Design review of a minibinder against the addiction module toxin RelE

The target is the addiction module toxin RelE from the PVC group, or possibly one domain of it.

Target sequence: MFIKDMLNEELQNSIQIRKDYEQALRNIPKGSLVRKIIGGHEYFYLACRNGSKVQFNYLGKLDKASIDKYDQARIYRARYRKKLSEVDQQIKFIKKALNG

Starting binder: NQREFLEEILGILERILRILKAMMSEESFEFSQQNGSYGFSSEEIIRRIEKVEEHIEWVLEQLEEEDEQ

The predicted pose of the binder on its target:
């Protein structure tokens, strides 16, 4: 009885953690920068995956702060996706323990 | 099999603890107009860590009682 109540509590808390990471991912800009050098000048495109397709949006010249912003967004998206996968796996383990 | 079940529960709690500690130490991604944040405050995450540690201690006590049989 105590273990079942404890597992149900941790299940609800894990679901909330999943929601928090899902929300955080929605707030992070998507896409990866693609740099192209033409005539000694740097120009940037934003490559965004949309399902099975990749769309390229021209951004033009970017200063270092903007480049760093997109690079950090990519790093944090990958980090949060890994955490989301870990949380999903944790939820599965809790549900199995409750059914056992 | 009772020992095996308790060890499974301990594993679940330790994974939860690892996730919570990562949330606590992880720098939030911030955009210019918006601070990224979890749905949990730092105070709530600390409370959750303490609660999970209490649950872990309880499970360890149950495992010790199993060994004494």
């Amino acid at each position: 009885m105590f273990i079942k109540d404890m597992l149900n509590e941790e299940l609800q808390n894990s679901i909330q953690i999943r929601k928090d990471y899902e929300q955080a991912l929605r707030n992070i800009p998507k896409g990866s920068l693609v740099r192209k050098i033409i005539g000694g000048h740097e120009y940037f495109y934003l490559a965004c995956r949309n399902g099975s397709k990749v769309q390229f949006n021209y951004l033009g010249k970017l200063d270092k702060a903007s480049i760093d912003k997109y690079d950090q967004a990519r790093i944090y998206r990958a980090r949060y996706r890994k955490k989301l996968s870990e949380v999903d796996q944790q939820i599965k383990f809790i549900k199995k323990a409750l059914n056992g | 099999n009772q020992r095996e079940f308790l060890e499974e529960i301990l594993g679940i709690l330790e994974r939860i603890l690892r996730i919570l500690k990562a949330m606590m130490s992880e720098e939030s991604f911030e955009f210019s107009q918006q601070n990224g944040s979890y749905g949990f405050s730092s105070e709530e995450i600390i409370r959750r860590i303490e609660k999970v540690e209490e649950h872990i201690e309880w499970v360890l006590e149950q495992l010790e009682e199993e060994d004494e049989q």

All structures and binding changes here are a computer model's predictions, not measurements.

The first mutant changes binder glutamate 26 to leucine and arginine 48 to tyrosine, and predicted affinity moves sharply downward. In the baseline, the best design so far, Glu26 on helix 1 only grazes the target, while Arg48 on helix 3 forms a salt bridge with target Glu10. Tyrosine cannot supply that charge, which may be why no reliable pose emerges.

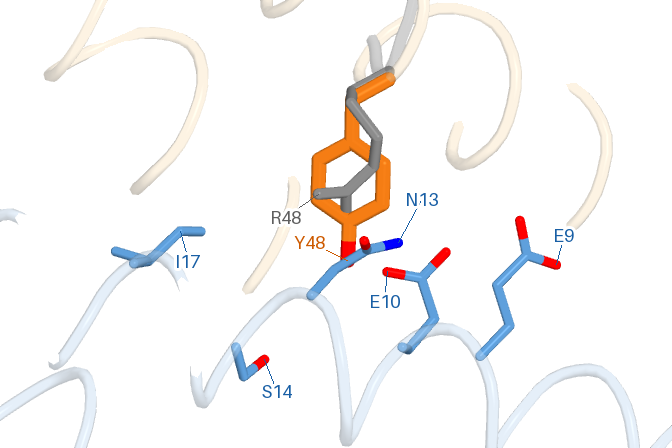
Binder arginine 48 to tyrosine near target Glu10 and Asn13, with the old side chain gray, the new one orange and target residues blue. The close-ups each come from a single predicted structure, whose polar contacts are dashed; the text follows the consensus of the predictions, so the two can differ.

In our computational screen, changing isoleucine 9 to asparagine, arginine 15 to leucine, phenylalanine 40 to serine and tryptophan 58 to valine is predicted to weaken binding greatly. Binder Ile9 and Trp58 cover a greasy patch around target Ile3, Arg15 hydrogen bonds to target Gln90, and the loop residue Phe40 rests on target Ile17. The model cannot place this mutant convincingly, plausibly because so much nonpolar surface is gone.

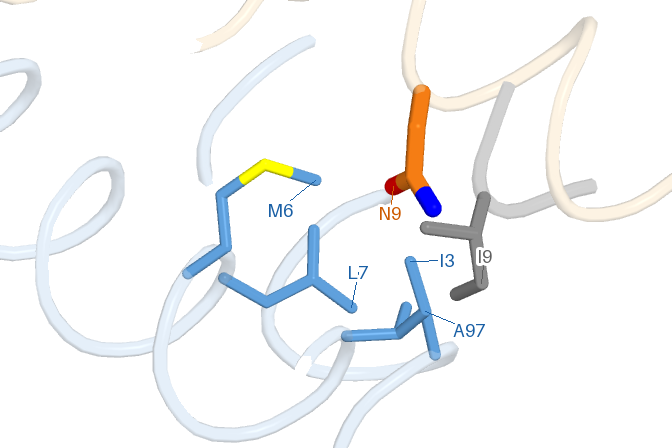
Binder isoleucine 9 to asparagine, beside target Ile3, Met6 and Leu7.

I'd call arginine 15 to lysine with glutamate 68 to asparagine neutral for predicted binding. On helix 1, Lys15 still leans on target Gln90 but lacks the arginine's hydrogen bond and its contact with target Phe93, so these appear dispensable. Binder position 68 makes no lasting contact either way. The starting design remains the baseline.

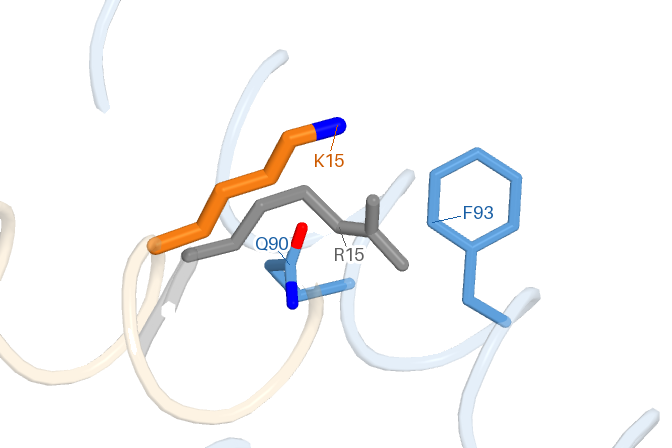
Binder arginine 15 to lysine, with target Gln90 and Phe93.

Under isoleucine 12 to alanine, leucine 13 to isoleucine, arginine 18 to leucine and phenylalanine 40 to leucine, modelled affinity drops steeply. Binder Ile12 sits against target Phe93 and Ile94, Leu13 meets target Met6, and Arg18 is off the interface. No dependable pose remains. Alanine is probably too small to fill Ile12's hydrophobic site, although the changes cannot be separated.

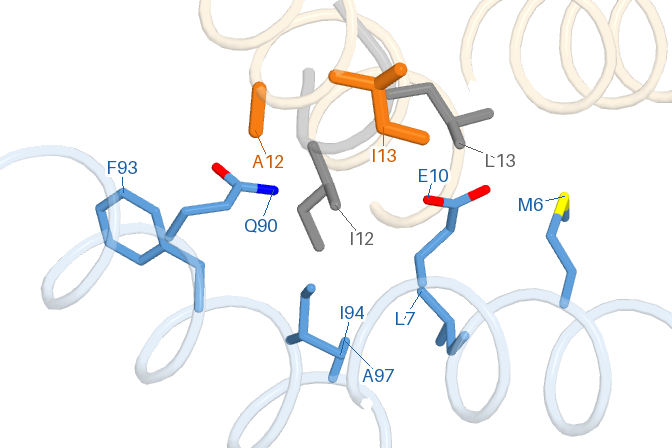
Binder isoleucine 12 to alanine and leucine 13 to isoleucine, near target Met6, Phe93 and Ile94.

Changing serine 28 to asparagine and arginine 48 to valine is predicted to make binding much weaker, with no settled pose. Binder Ser28, at the end of helix 1, merely brushes target Tyr76 and Tyr80. The likelier cause is again the loss of Arg48's pairing with target Glu10, which a short, uncharged valine cannot replace.

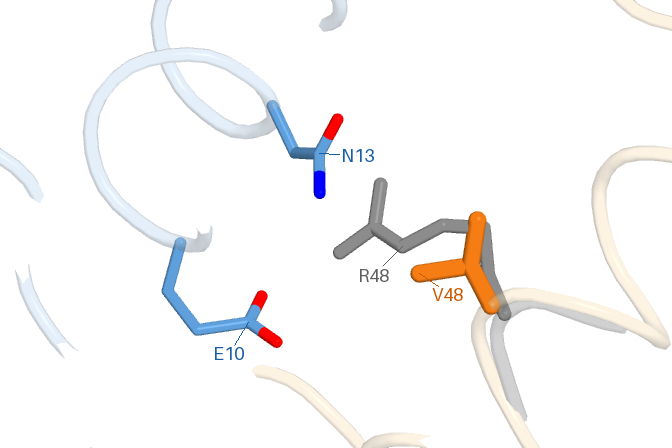
Binder arginine 48 to valine, with target Glu10 and Asn13.

I'd call arginine 15 to lysine with isoleucine 19 to histidine a winner for predicted binding. Midway along helix 1, Ile19 touches target Ile17 and Val87. His19 keeps both, reaches target Lys83 and Glu86, and hydrogen bonds to target Tyr21. A ring that can both pack and hydrogen bond seems suited to this partly polar site. Since Lys15 was part of a neutral mutant earlier, histidine is the probable source of the gain. Both changes enter the baseline.

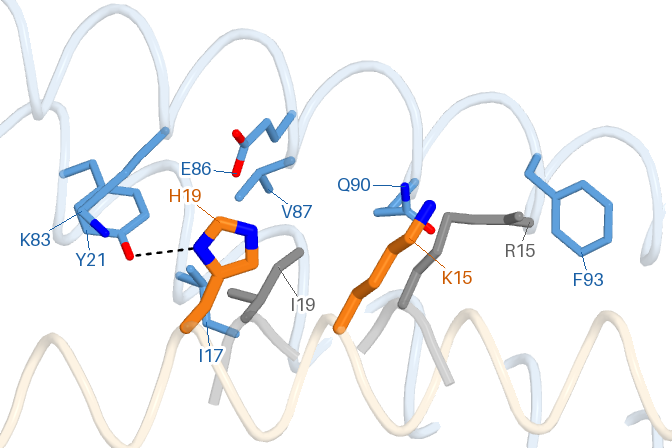
Binder isoleucine 19 to histidine and arginine 15 to lysine, with target Ile17, Tyr21, Val87 and Gln90.

With leucine 13 to alanine, glutamine 34 to lysine, tyrosine 38 to isoleucine and valine 52 to arginine, computed affinity moves upward. On helix 3, Val52 hardly reaches the target, whereas Arg52 forms salt bridges with target Glu9 and Glu10 and lies along Asn13. Ala13 withdraws from target Glu10, perhaps making room for the arginine. Binder Lys34 has no steady contact, and Ile38 just skims target Asn27. The charge pairing is the most attractive explanation, though it is not isolated. All four changes carry forward, and binder Arg48 now pairs with target Asp20.

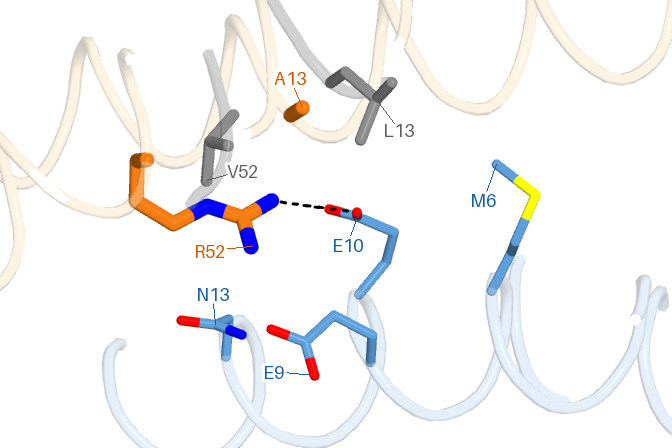
Binder valine 52 to arginine and leucine 13 to alanine, with target Glu9, Glu10 and Asn13.

In the screen, alanine 13 to asparagine with glycine 39 to phenylalanine is predicted to weaken binding severely, leaving no credible pose. Binder Ala13 only grazes target Glu10 and Gly39 has no lasting contact, so lost contacts do not explain this. Larger side chains might crowd the interface or strain the binder's loop.

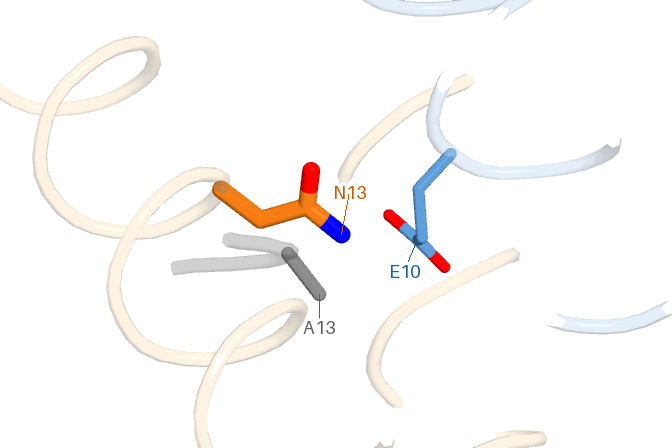
Binder alanine 13 to asparagine, beside target Glu10.

I'd call phenylalanine 5 to methionine with alanine 13 to aspartate a heavy loser for predicted binding. Early in helix 1, Phe5 covers target Ile3, Met6 and Leu7. Flexible methionine may cover them less well, and Asp13 would put a negative charge beside target Glu10. Either could account for the lack of a reliable pose.

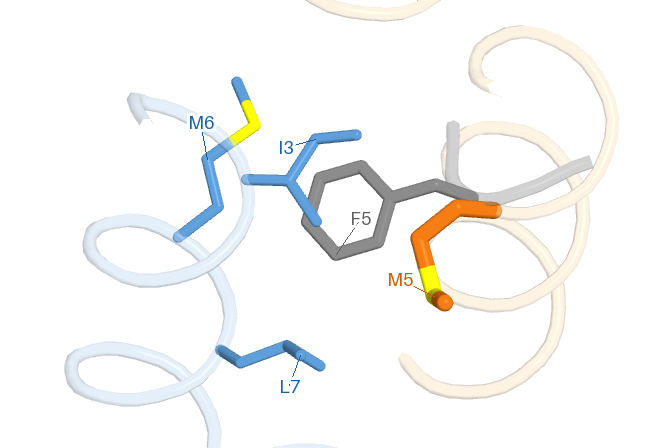
Binder phenylalanine 5 to methionine, with target Ile3, Met6 and Leu7.

Under methionine 23 to threonine, glutamate 27 to alanine, phenylalanine 31 to tryptophan and arginine 48 to glutamine, predicted affinity falls a long way. Binder Met23 lies across target Ile17, Asp20 and Tyr21, Phe31 on helix 2 fits against target Ile28, Gln72 and Ala73, and Glu27 is peripheral. The mutant disturbs both packing sites and removes the charge facing target Asp20. It has no trustworthy pose, and blame cannot be assigned.

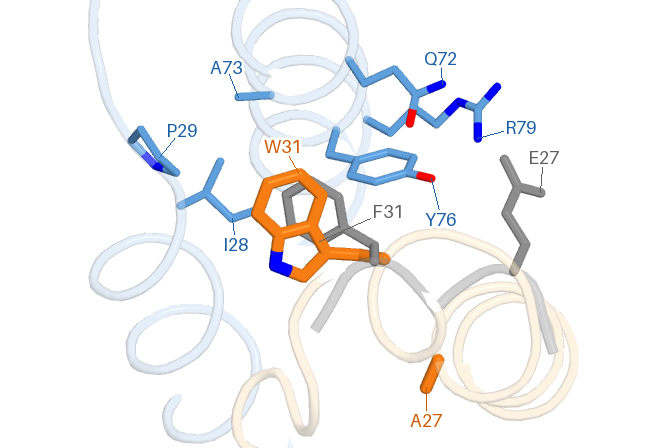
Binder phenylalanine 31 to tryptophan and glutamate 27 to alanine, near target Ile28, Ala73 and Tyr76.

Changing serine 28 to isoleucine and phenylalanine 31 to valine is predicted to weaken binding substantially. Ile28 on the binder gains contact with target Ala73 and Tyr76, but Val31 loses the phenylalanine's hold on the target. The pose shifts, and binder Phe5 leaves its patch around target Met6. The large ring at 31 may help anchor the whole binder.

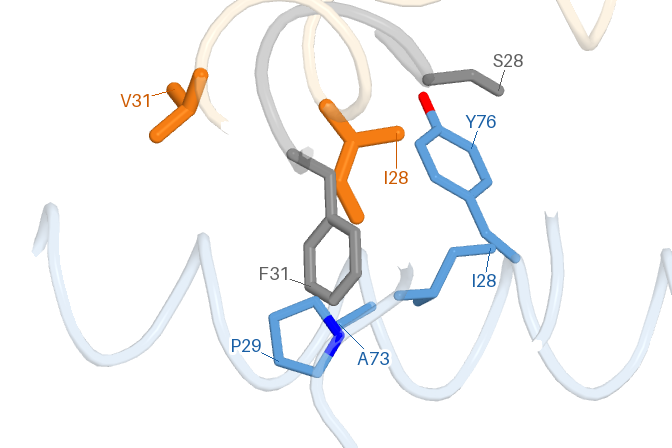
Binder phenylalanine 31 to valine and serine 28 to isoleucine, with target Ile28, Ala73 and Tyr76.

I'd rate alanine 13 to tyrosine with lysine 15 to arginine a major loser in the model, which finds no convincing pose. Binder Lys15 rests on target Gln90, and arginine served about as well there earlier. Suspicion therefore falls on Tyr13, whose ring may not fit where target Glu10 meets binder Arg52.

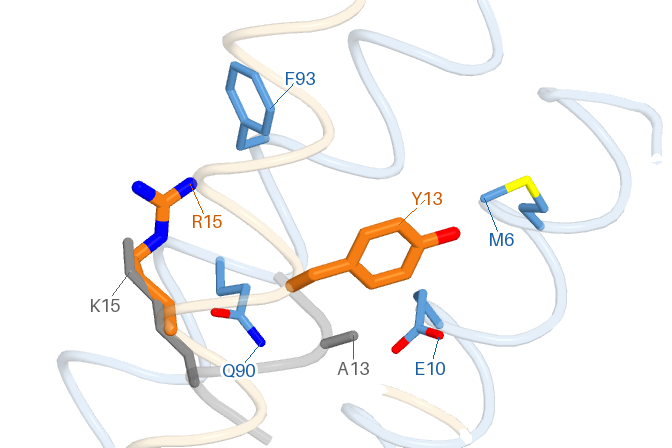
Binder alanine 13 to tyrosine and lysine 15 to arginine, with target Glu10, Gln90 and Phe93.

With phenylalanine 31 to glutamine and arginine 48 to leucine, expected affinity moves far downward. Polar Gln31 makes no steady contact, and Leu48 gives up the salt bridge to target Asp20. The leucine instead meets target Phe93 in a different pose, suggesting that the original arrangement depends on one or both of the replaced residues.

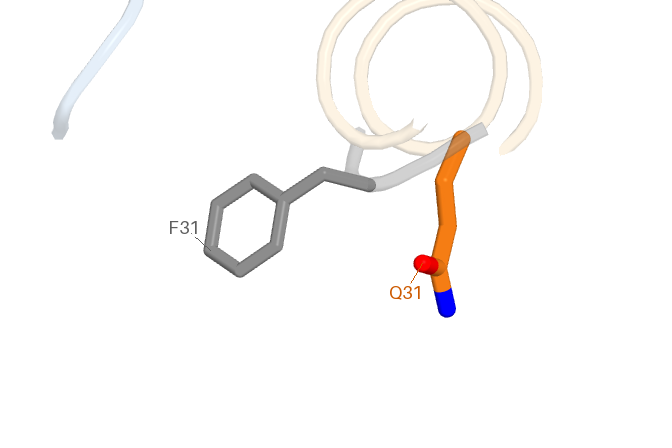
Binder phenylalanine 31 to glutamine, with no target residue near enough to draw.

In our screen, isoleucine 9 to valine, isoleucine 12 to valine, isoleucine 16 to methionine and arginine 52 to tyrosine are together predicted to weaken binding drastically. These isoleucines line one face of helix 1, meeting target Leu7, Ile94 and Ile17 respectively. Valines would thin that packing, while tyrosine removes the charge facing target Glu9 and Glu10. No reliable pose survives to distinguish the effects.

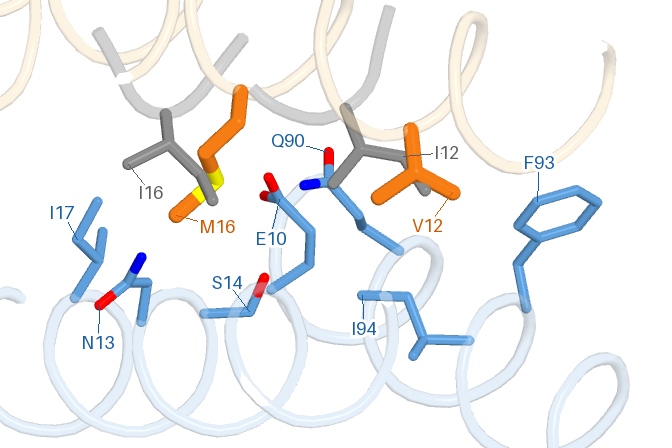
Binder isoleucine 12 to valine and isoleucine 16 to methionine, near target Ile17, Phe93 and Ile94.

I'd call alanine 13 to leucine, isoleucine 16 to valine, glutamate 27 to aspartate and phenylalanine 31 to methionine collectively a big loser for predicted binding. Leu13 presses on target Glu10, Val16 loses target Glu10 and Ile17, and Asp27 stays marginal. Met31 trades the phenylalanine's site for target Ala24. In the shifted pose, binder Arg18 gains a salt bridge to target Glu86, but that apparently cannot offset the lost packing.

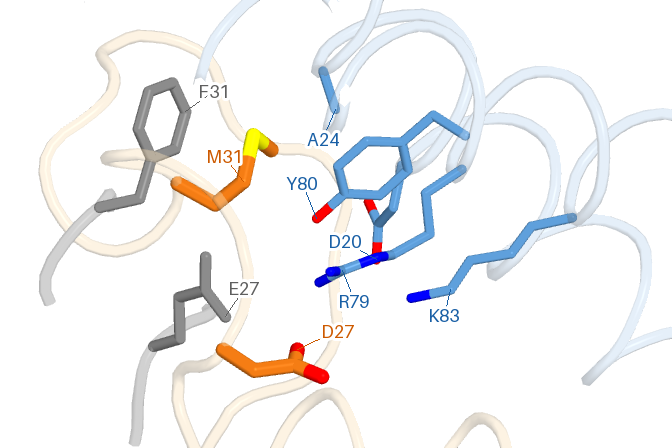
Binder phenylalanine 31 to methionine and glutamate 27 to aspartate, with target Ala24, Arg79 and Tyr80.

Under serine 28 to threonine and phenylalanine 40 to tyrosine, predicted affinity hardly moves. Thr28 gains a backbone hydrogen bond with target Tyr76, and Tyr40 exchanges contact with target Asp20 and Ala24 for a hydrogen bond to target Tyr80. Such bonds may merely replace bonds to water. Neither change is kept.

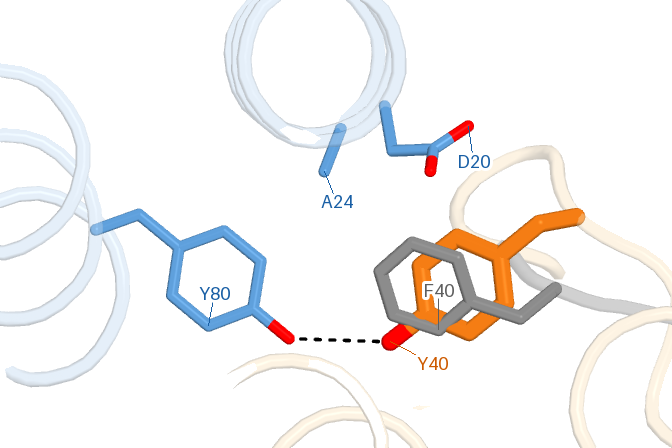
Binder phenylalanine 40 to tyrosine, with target Asp20, Ala24 and Tyr80.

Changing glutamine 2 to arginine and phenylalanine 40 to glycine is predicted to strengthen binding. Arg2, at the start of helix 1, just brushes target Ile3, and Gly40 gives up the ring's contacts with target Asp20 and Ala24. These contacts do not explain the gain. Glycine may let the loop relax, and elsewhere binder Leu6 picks up target Ile3 while Glu26 settles against target Tyr76. This mutant becomes the baseline.

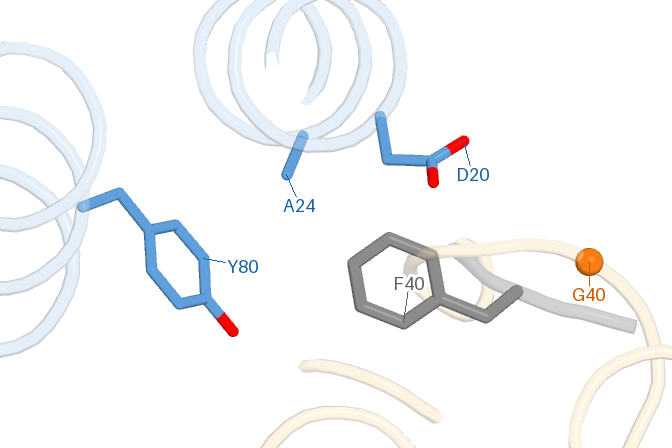
Binder phenylalanine 40 to glycine, with target Asp20, Ala24 and Tyr80.

I'd call histidine 19 to isoleucine, glutamate 26 to alanine, phenylalanine 29 to tyrosine and arginine 52 to threonine a severe loser for modelled binding, with no dependable pose. The new side chains cannot reproduce His19's hydrogen bond to target Tyr21, Glu26's salt bridge to target Arg79, or Arg52's pairing with target Glu9 and Glu10. Those combined losses probably matter more than adding a hydroxyl to the loop residue Phe29, which lies against target Gln72 and Tyr76.

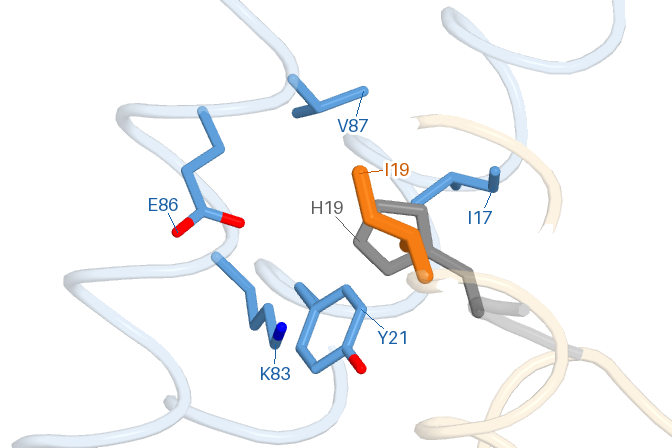
Binder histidine 19 to isoleucine, with target Ile17, Tyr21 and Val87.

The best design overall carries Arg2, Ala13, Lys15, His19, Lys34, Ile38, Gly40 and Arg52. It is predicted to bind far better than the start, with a confidently modelled interface.

Final binder: NRREFLEEILGIAEKILRHLKAMMSEESFEFSQKNGSIGGSSEEIIRRIEKREEHIEWVLEQLEEEDEQ

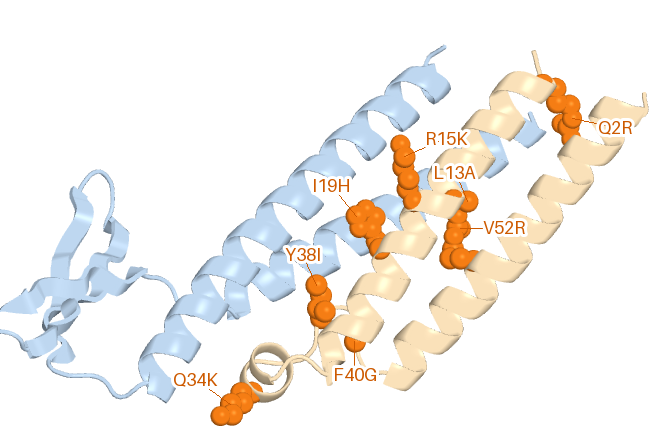
The final complex, with the target pale blue, the binder pale orange and side chains that differ from the start as orange spheres.

The predictions favor a continuous hydrophobic face on helix 1, with binder Phe5, Leu6 and Ile9 over target Ile3, Met6 and Leu7, Ile12 against target Phe93 and Ile94, and Ile16 and Met23 on target Ile17. They favor histidine at 19, hydrogen bonding to target Tyr21, and phenylalanine at 31, beside target Ile28 and Ala73. Charges should complement the target, with binder Arg52 facing Glu9 and Glu10, Arg48 facing Asp20, and Glu26 facing Arg79. Binder position 15 accepts lysine or arginine, and position 40 needs no ring in the later designs.

The predictions argue against shrinking the helix 1 isoleucines, replacing Phe31, removing either helix 3 arginine, or enlarging Ala13 once Arg52 is present. Extra contacts did not reliably help when the pose moved. Because every mutant combines changes, these preferences are inferences that single changes would need to confirm.